Side-chain changes in a minibinder against a DNA-packaging protein

The target is a DNA-packaging protein, with the sequence: MSTKTELLARIDDLSAQLGRELPRSGTIAELESIVAGAESELDILNEQSSDASDADTNESALDETDDDGVEQQSIASTTPQSELSPATRRVKLRNTLDIYHYVNARRVREIVAAGREIVVDSPEVADLIAADHVYAL

The starting minibinder has the sequence: SFMARRIVRKYLRKYRRLARRYRRMYGKHARVMLQYLLAQILLNMRDVFRRAGLSEEEWREAVEEVRAYADQ

Folding the sequences together gives this model.
Amino acid sequence: MSTKTELLARIDDLSAQLGRELPRSGTIAELESIVAGAESELDILNEQSSDASDADTNESALDETDDDGVEQQSIASTTPQSELSPATRRVKLRNTLDIYHYVNARRVREIVAAGREIVVDSPEVADLIAADHVYAL
Amino acid sequence: SFMARRIVRKYLRKYRRLARRYRRMYGKHARVMLQYLLAQILLNMRDVFRRAGLSEEEWREAVEEVRAYADQ
């Protein structure tokens, strides 16, 4: 049984651990769901030390068959960046990402920390905003 | 080394599990959310490589392998 204040404090702690800002508004039930989901995500990440338990063997069975429904050969997202002029846009990262961006007119891929301003291809900006990865400048 | 390969395999399994969850949660926007996930996987793997005393070359190879998997 948790107060809203306790849930928000927990969300803030989880956000720091994940490196991502979790939602802080909603009903108590919604906030509890956010906390549970974030804790489950951290549990998977934290298994790094001793995932040698039986769960590791069960994971093989889990993912062995199913790749038919989620092809990622998604529709348009793979084409637009080569079709228009080499337009770029400056954005500021809200979250830490492994992302292609431009440094000295050269396209590089690196982990870029939240808070940095980077230059990306213009077609990517809409998706980055929709995922709440960037602040609009 | 064999230790580096064990660590990489563990983190690829973690990435695969979480990426499947992200695809279910975010649908068509999952590709972009995977950029965040991959950063988290790589940062966590880096801490393990550093604690294990593995070399920069082993780390670069590990990063290339994980990124190649994620880009498929």

All complexes described here are computed models, and all outcomes are predictions rather than measurements.

The first design applies R16H+L38D to the starting binder, which serves as the reference until a design improves on it. Binder Arg16, in helix 1, forms a salt bridge with target Asp63, and binder Leu38, in helix 2, rests against target Asp98. The pair is predicted to destabilize the complex greatly. The binder shifts, His16 finds no lasting partner, and Asp38 pairs with target Arg109 but lies beside Asp98. Both the lost bridge and repulsion between the aspartates may contribute.

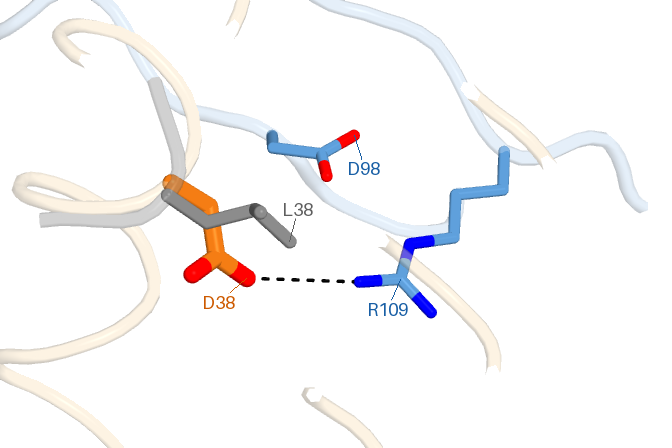
L38D is shown near target Asp98 and Arg109, with the old side chain gray, the new one orange and target residues blue. The close-ups each come from a single predicted structure, whose polar contacts are dashed; some don't hold up in repeat predictions, and the text doesn't count them.

The change D71A replaces a helix 3 aspartate that pairs with target Arg109. The result is a predicted loss. Alanine makes no persistent contact, which suggests that this salt bridge is useful even so near the end of the chain.

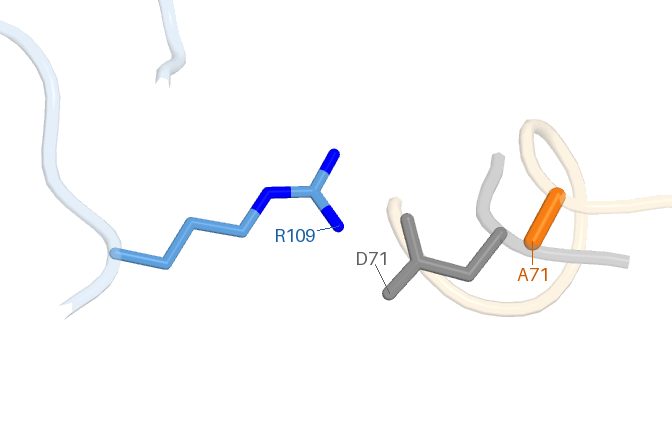
D71A is shown with target Arg109.

In K10R+L18T, both changes fall in helix 1, where Lys10 lies against target Asp51 and Leu18 against target Glu41, Ile44 and Leu45. This design is predicted to destabilize the complex. In a shifted pose, Arg10 only grazes the target, and Thr18 meets target Ser40 instead of leucine's partners. The smaller, more polar threonine probably covers this patch poorly, although either change could be responsible.

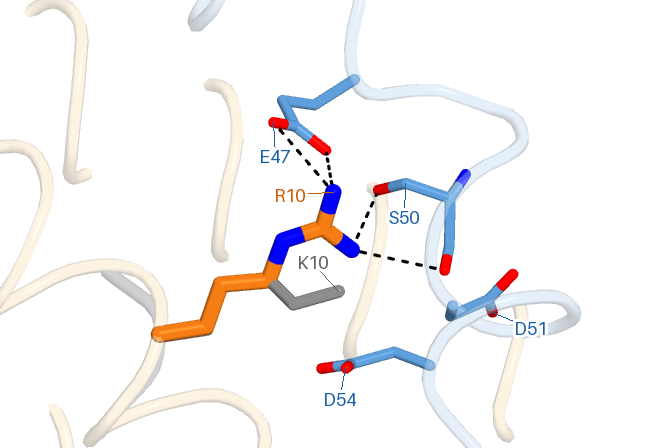
K10R is shown with target Glu47, Ser50, Asp51 and Asp54.

R13H+A39M alters a helix 1 arginine paired with target Glu59 and a helix 2 alanine seated against target Thr96, Leu97 and Asp98. A large predicted loss follows. The binder cannot be placed reliably, so its new contacts are unknown. Methionine may be too bulky for the alanine's site, and a mostly neutral histidine is unlikely to preserve the salt bridge.

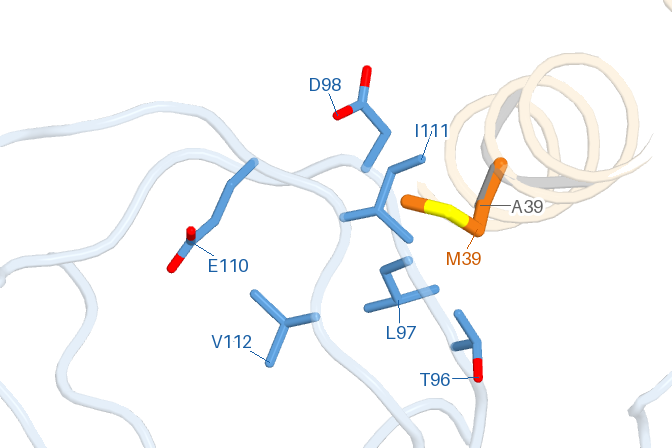
A39M is shown with target Thr96, Leu97, Asp98 and Ile111.

The design R17K+D71N changes binder Arg17, which leans on target Ile44 and pairs with Glu47, along with binder Asp71, the partner of target Arg109. It is predicted to destabilize the complex strongly. Lys17 retains the Ile44 contact and hydrogen-bonds to target Ser53, while Asn71 scarcely reaches Arg109. Although both changes are conservative, neither salt bridge survives, which probably explains the cost.

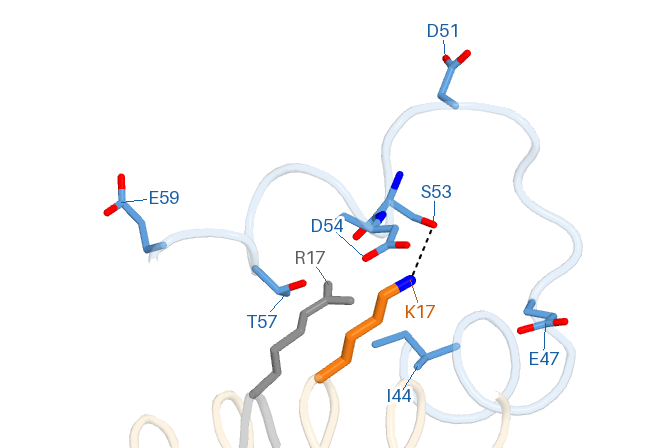
R17K is shown with target residues including Ile44, Glu47 and Ser53.

With R13P+Y36Q, the binder exchanges the arginine facing target Glu59 and a helix 2 tyrosine that touches target Arg20 and hydrogen-bonds to the backbone of target Leu18. The predicted loss is large. The binder repositions, Pro13 holds no stable contact, and Gln36 lies against target Asn95 and His133. Beyond the loss of the original contacts, proline may distort helix 1 because it cannot donate a backbone hydrogen bond.

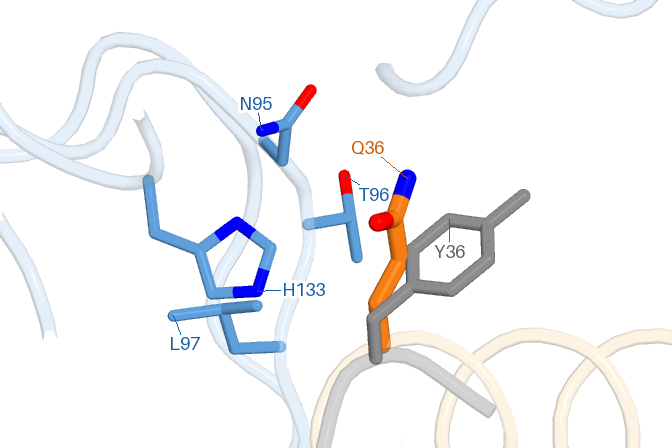
Y36Q is shown with target Asn95, Thr96, Leu97 and His133.

R31N+L43F acts on helix 2, where Arg31 forms a salt bridge with target Asp127 and Leu43 contacts target Ile111. Together the changes are predicted to destabilize the complex severely. No dependable arrangement of the chains emerges. Removal of the charge and crowding by the phenyl ring are both plausible causes.

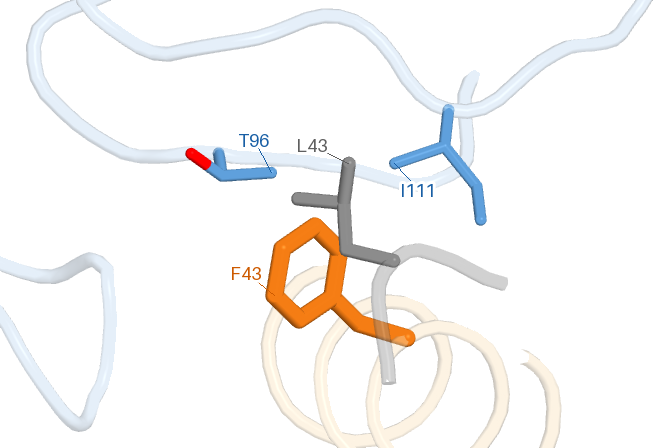
L43F is shown with target Thr96 and Ile111.

Also in helix 2, H29K+N44R replaces a histidine that brushes target Ala130 and an asparagine in marginal contact with target Leu45. This design is predicted to stabilize the complex. Lys29 settles against Ala130, while Arg44 lies on Leu45 and hydrogen-bonds to target Asn46. The longer side chains seem to span gaps, and their charge may suit this acidic target, though their separate effects are unknown. Both are carried into the new reference.

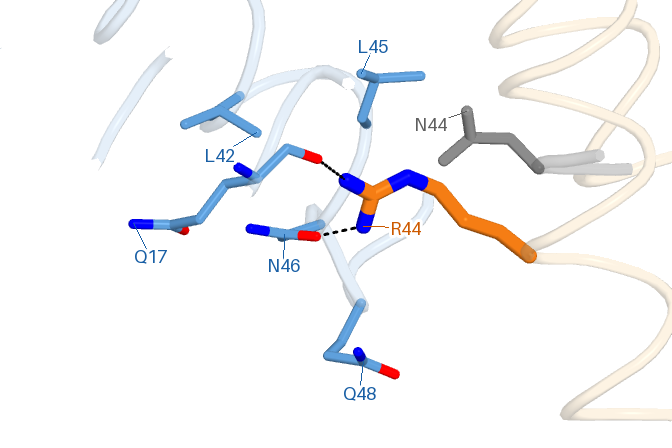
N44R is shown with target residues including Leu45 and Asn46.

L18N+V32I changes binder Leu18, which covers target Glu41, Ile44 and Leu45, and binder Val32, which sits among target Asp127, Leu128, Ala131 and His133. The outcome is a large predicted loss. Ile32 keeps the valine's contacts, including a backbone hydrogen bond to His133, whereas Asn18 hardly touches the target and the binder moves. The polar residue at position 18 is therefore the likelier cause.

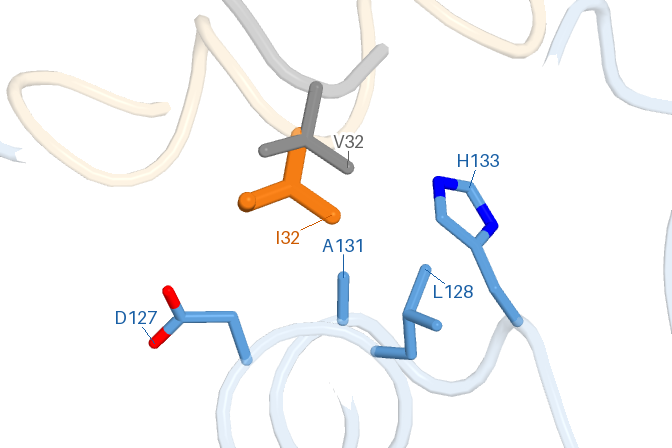
V32I is shown with target Asp127, Leu128, Ala131 and His133.

In R20A+L43I, the residues replaced are binder Arg20, which has no lasting contact in the current reference, and binder Leu43, which touches target Ile111. Predicted stability is essentially unchanged, and the reference stands. The pose shifts, but Ile43 still meets Ile111 and Ala20 remains free of the target. The arginine appears dispensable, and position 43 seems to accept another aliphatic side chain of the same size.

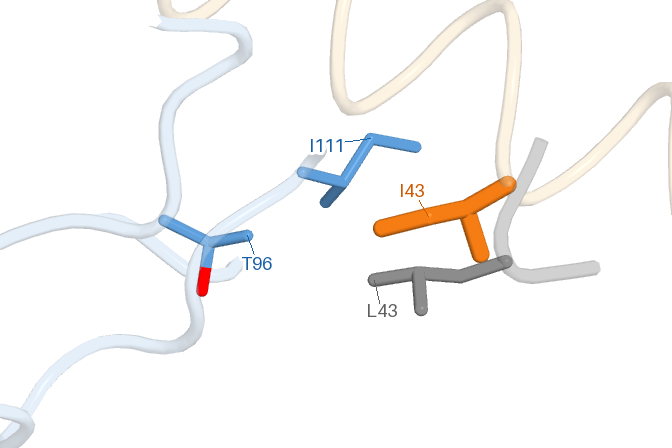
L43I is shown with target Thr96 and Ile111.

The single change L18E returns to the binder leucine lying across target Glu41, Ile44 and Leu45. It is predicted to destabilize the complex greatly. Glu18 retains only Ile44, and as the binder shifts, its Arg17 loses contact with that residue. A carboxylate probably fits poorly beside nonpolar side chains and another glutamate. With the threonine and asparagine designs, this points to a need for hydrophobic bulk here.

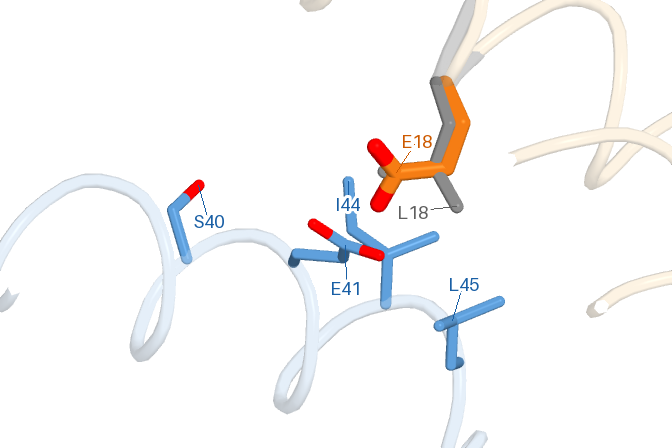
L18E is shown with target Ser40, Glu41, Ile44 and Leu45.

V48D+Y69F alters Val48 in helix 2 and Tyr69 in helix 3 of the binder, neither of which consistently touches the target. The pair brings a predicted gain and becomes part of the reference. Asp48 and Phe69 also lack steady partners on the target, so the contacts do not explain the improvement.

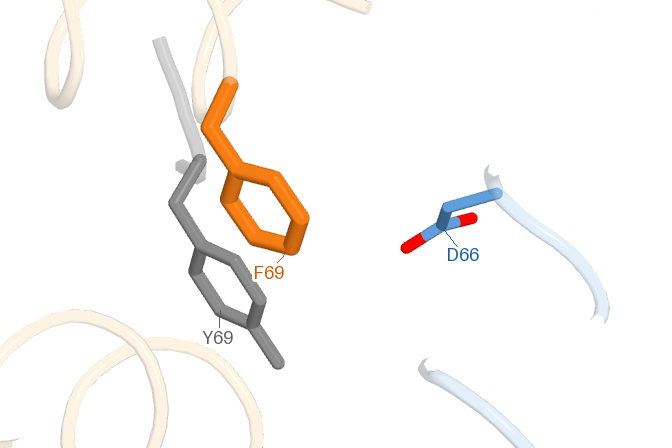
Y69F is shown with target Asp66.

The design M33V+A39Q changes binder Met33, which contacts target Arg20 and His133, and binder Ala39, which faces target Thr96, Leu97 and Asp98. A large loss is predicted, with the binder's position left uncertain. Glutamine, like methionine earlier, may overfill the space at position 39. Neither was tried alone, however, and the short valine may also fail to reach the partners of Met33.

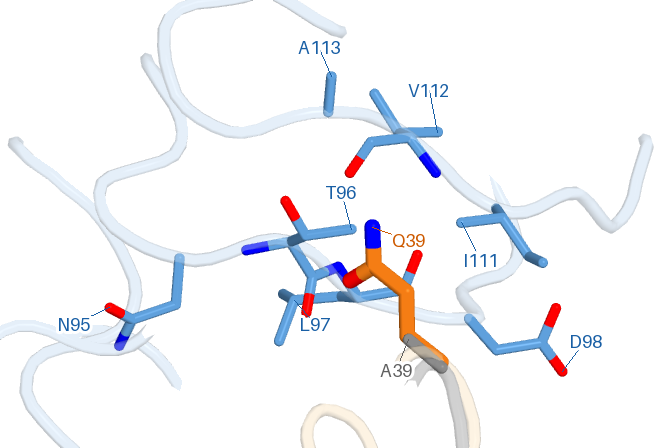
A39Q is shown with target residues including Thr96, Leu97 and Asp98.

Y22R+R67V involves helices 1 and 3. Binder Tyr22 hydrogen-bonds to target Arg20 and Glu41, while binder Arg67 pairs with target Asp98 and lies against Arg109 despite their like charge. The design is predicted to destabilize the complex sharply, and yields no trustworthy pose. Valine cannot supply the salt bridge, and an arginine at position 22 may be repelled by target Arg20.

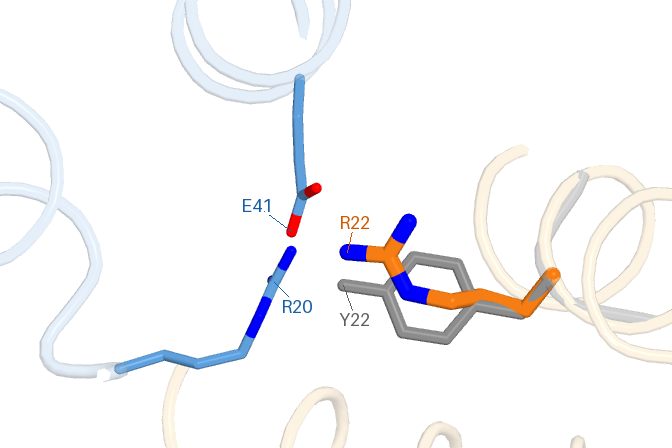
Y22R is shown with target Arg20 and Glu41.

Q35V replaces a helix 2 glutamine that rests on target Leu97 and shares a backbone-to-backbone hydrogen bond with target Asp98. This change alone gives a large predicted loss. The model is too uncertain to reveal new contacts. Valine branches close to the backbone and favors helices less than glutamine does, so it may disturb the close approach to the target strand.

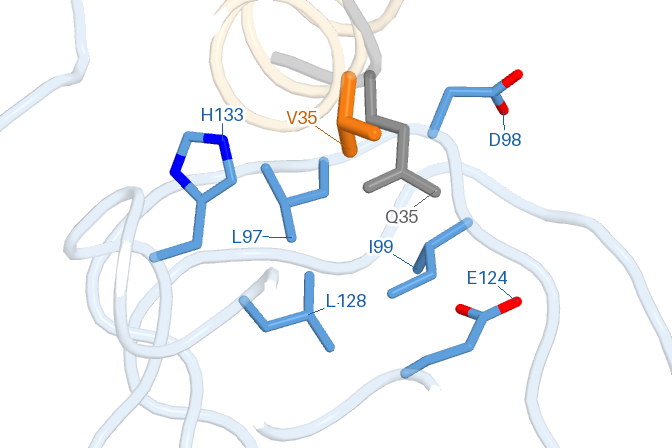
Q35V is shown with target residues including Leu97, Asp98 and Ile99.

R21Y+Q35R changes the same glutamine together with binder Arg21, which hydrogen-bonds to target Ser40 and touches Ile44. The combination is predicted to destabilize the complex strongly. Tyr21 trades those contacts for one with target Glu41. Arg35 preserves the Leu97 contact and the backbone bond but comes close to target Arg109. Charge repulsion, the lost Arg21 contacts or both may account for the result.

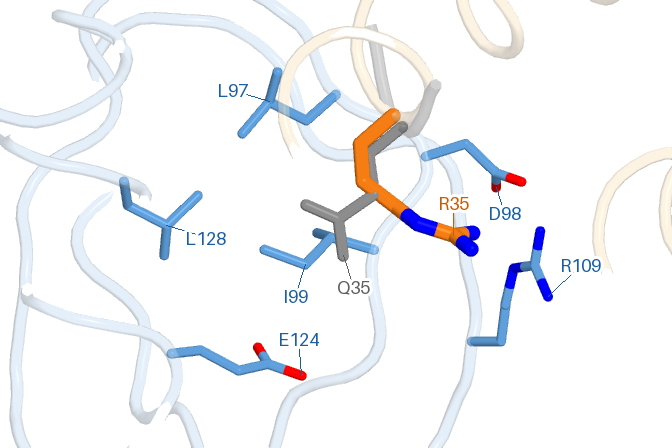
Q35R is shown with target residues including Leu97, Asp98 and Arg109.

The change F49M replaces a helix 2 phenylalanine with no persistent target contact. It is predicted to stabilize the complex and is adopted into the reference. Met49 has no regular target partner either. Elsewhere, binder Arg13 gains packing and a hydrogen bond with target Ser50, while binder Met33 leaves target Arg20. An indirect effect through the binder's own packing is possible, but the contacts do not establish it.

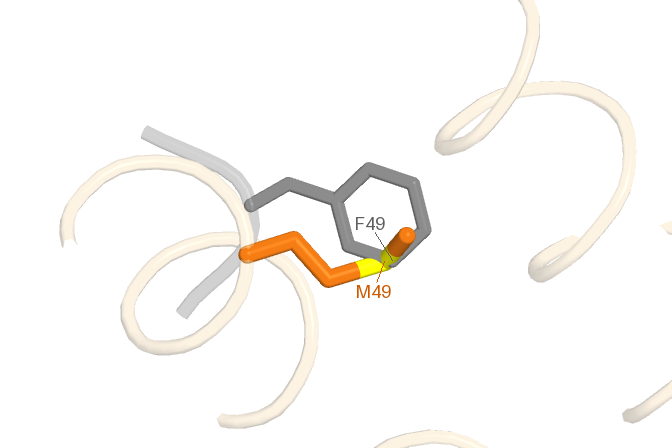
F49M is shown with no target residue near enough to be drawn.

K14Q+L42K alters binder Lys14, which touches target Ile44 and hydrogen-bonds to the backbone of Ile44, Leu45 and Glu47, and binder Leu42, which rests on target Ile111. The predicted loss is large, and no binding arrangement is well defined. Glutamine probably engages the backbone carbonyls less well than a charged amine, while Lys42 would bring a charge to a nonpolar contact.

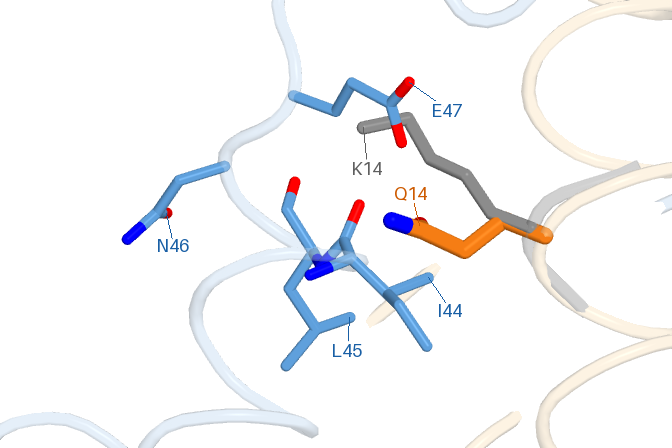
K14Q is shown with target Ile44, Leu45, Asn46 and Glu47.

The best design overall carries H29K+N44R+V48D+F49M+Y69F and shows a large predicted gain over the starting binder, with a confidently modeled interface. Its sequence is: SFMARRIVRKYLRKYRRLARRYRRMYGKKARVMLQYLLAQILLRMRDDMRRAGLSEEEWREAVEEVRAFADQ

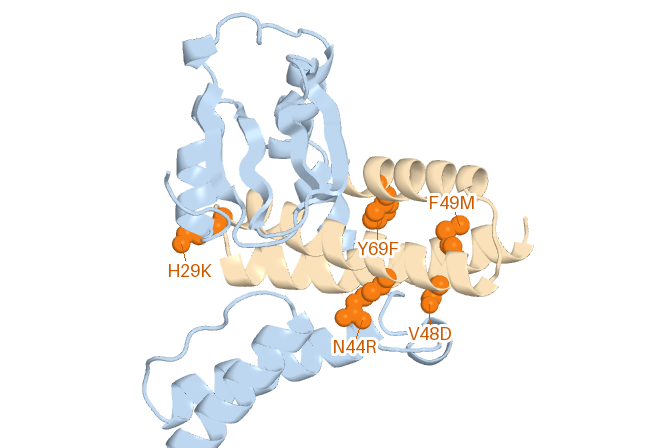
The whole final complex is shown with the target pale blue, the binder pale orange and the side chains that differ from the start as orange spheres.

Against this target, the predictions favor a binder with hydrophobic contacts surrounded by well-placed charges. In helix 1, they favor a nonpolar residue such as Leu18 over target Ile44 and Leu45. Around it, binder Lys14 bonds to the target backbone, Arg13 and Arg17 meet acidic side chains, and Arg21 and Tyr22 supply hydrogen bonds. In helix 2, they favor Gln35 and a small Ala39 against target Leu97 and Asp98, with Leu38 alongside, Tyr36 against target Arg20, and aliphatic residues at positions 42 and 43 against target Ile111. Long basic side chains at binder positions 29 and 44 extend this surface. In helix 3, the preferred charges are complementary, with Arg67 facing target Asp98 and Asp71 facing target Arg109.

The clearest changes to avoid, each predicted to be harmful alone, are an acid at binder position 18, valine at 35 and removal of the carboxylate at 71. Paired changes argue more tentatively against bulk at 39 or 43, charge at 42, proline in helix 1, and like charges beside target Asp98 or Arg109. Away from the direct contacts, the predictions also favor binder Met49 and the combination of Asp48 and Phe69, for reasons the interface does not reveal.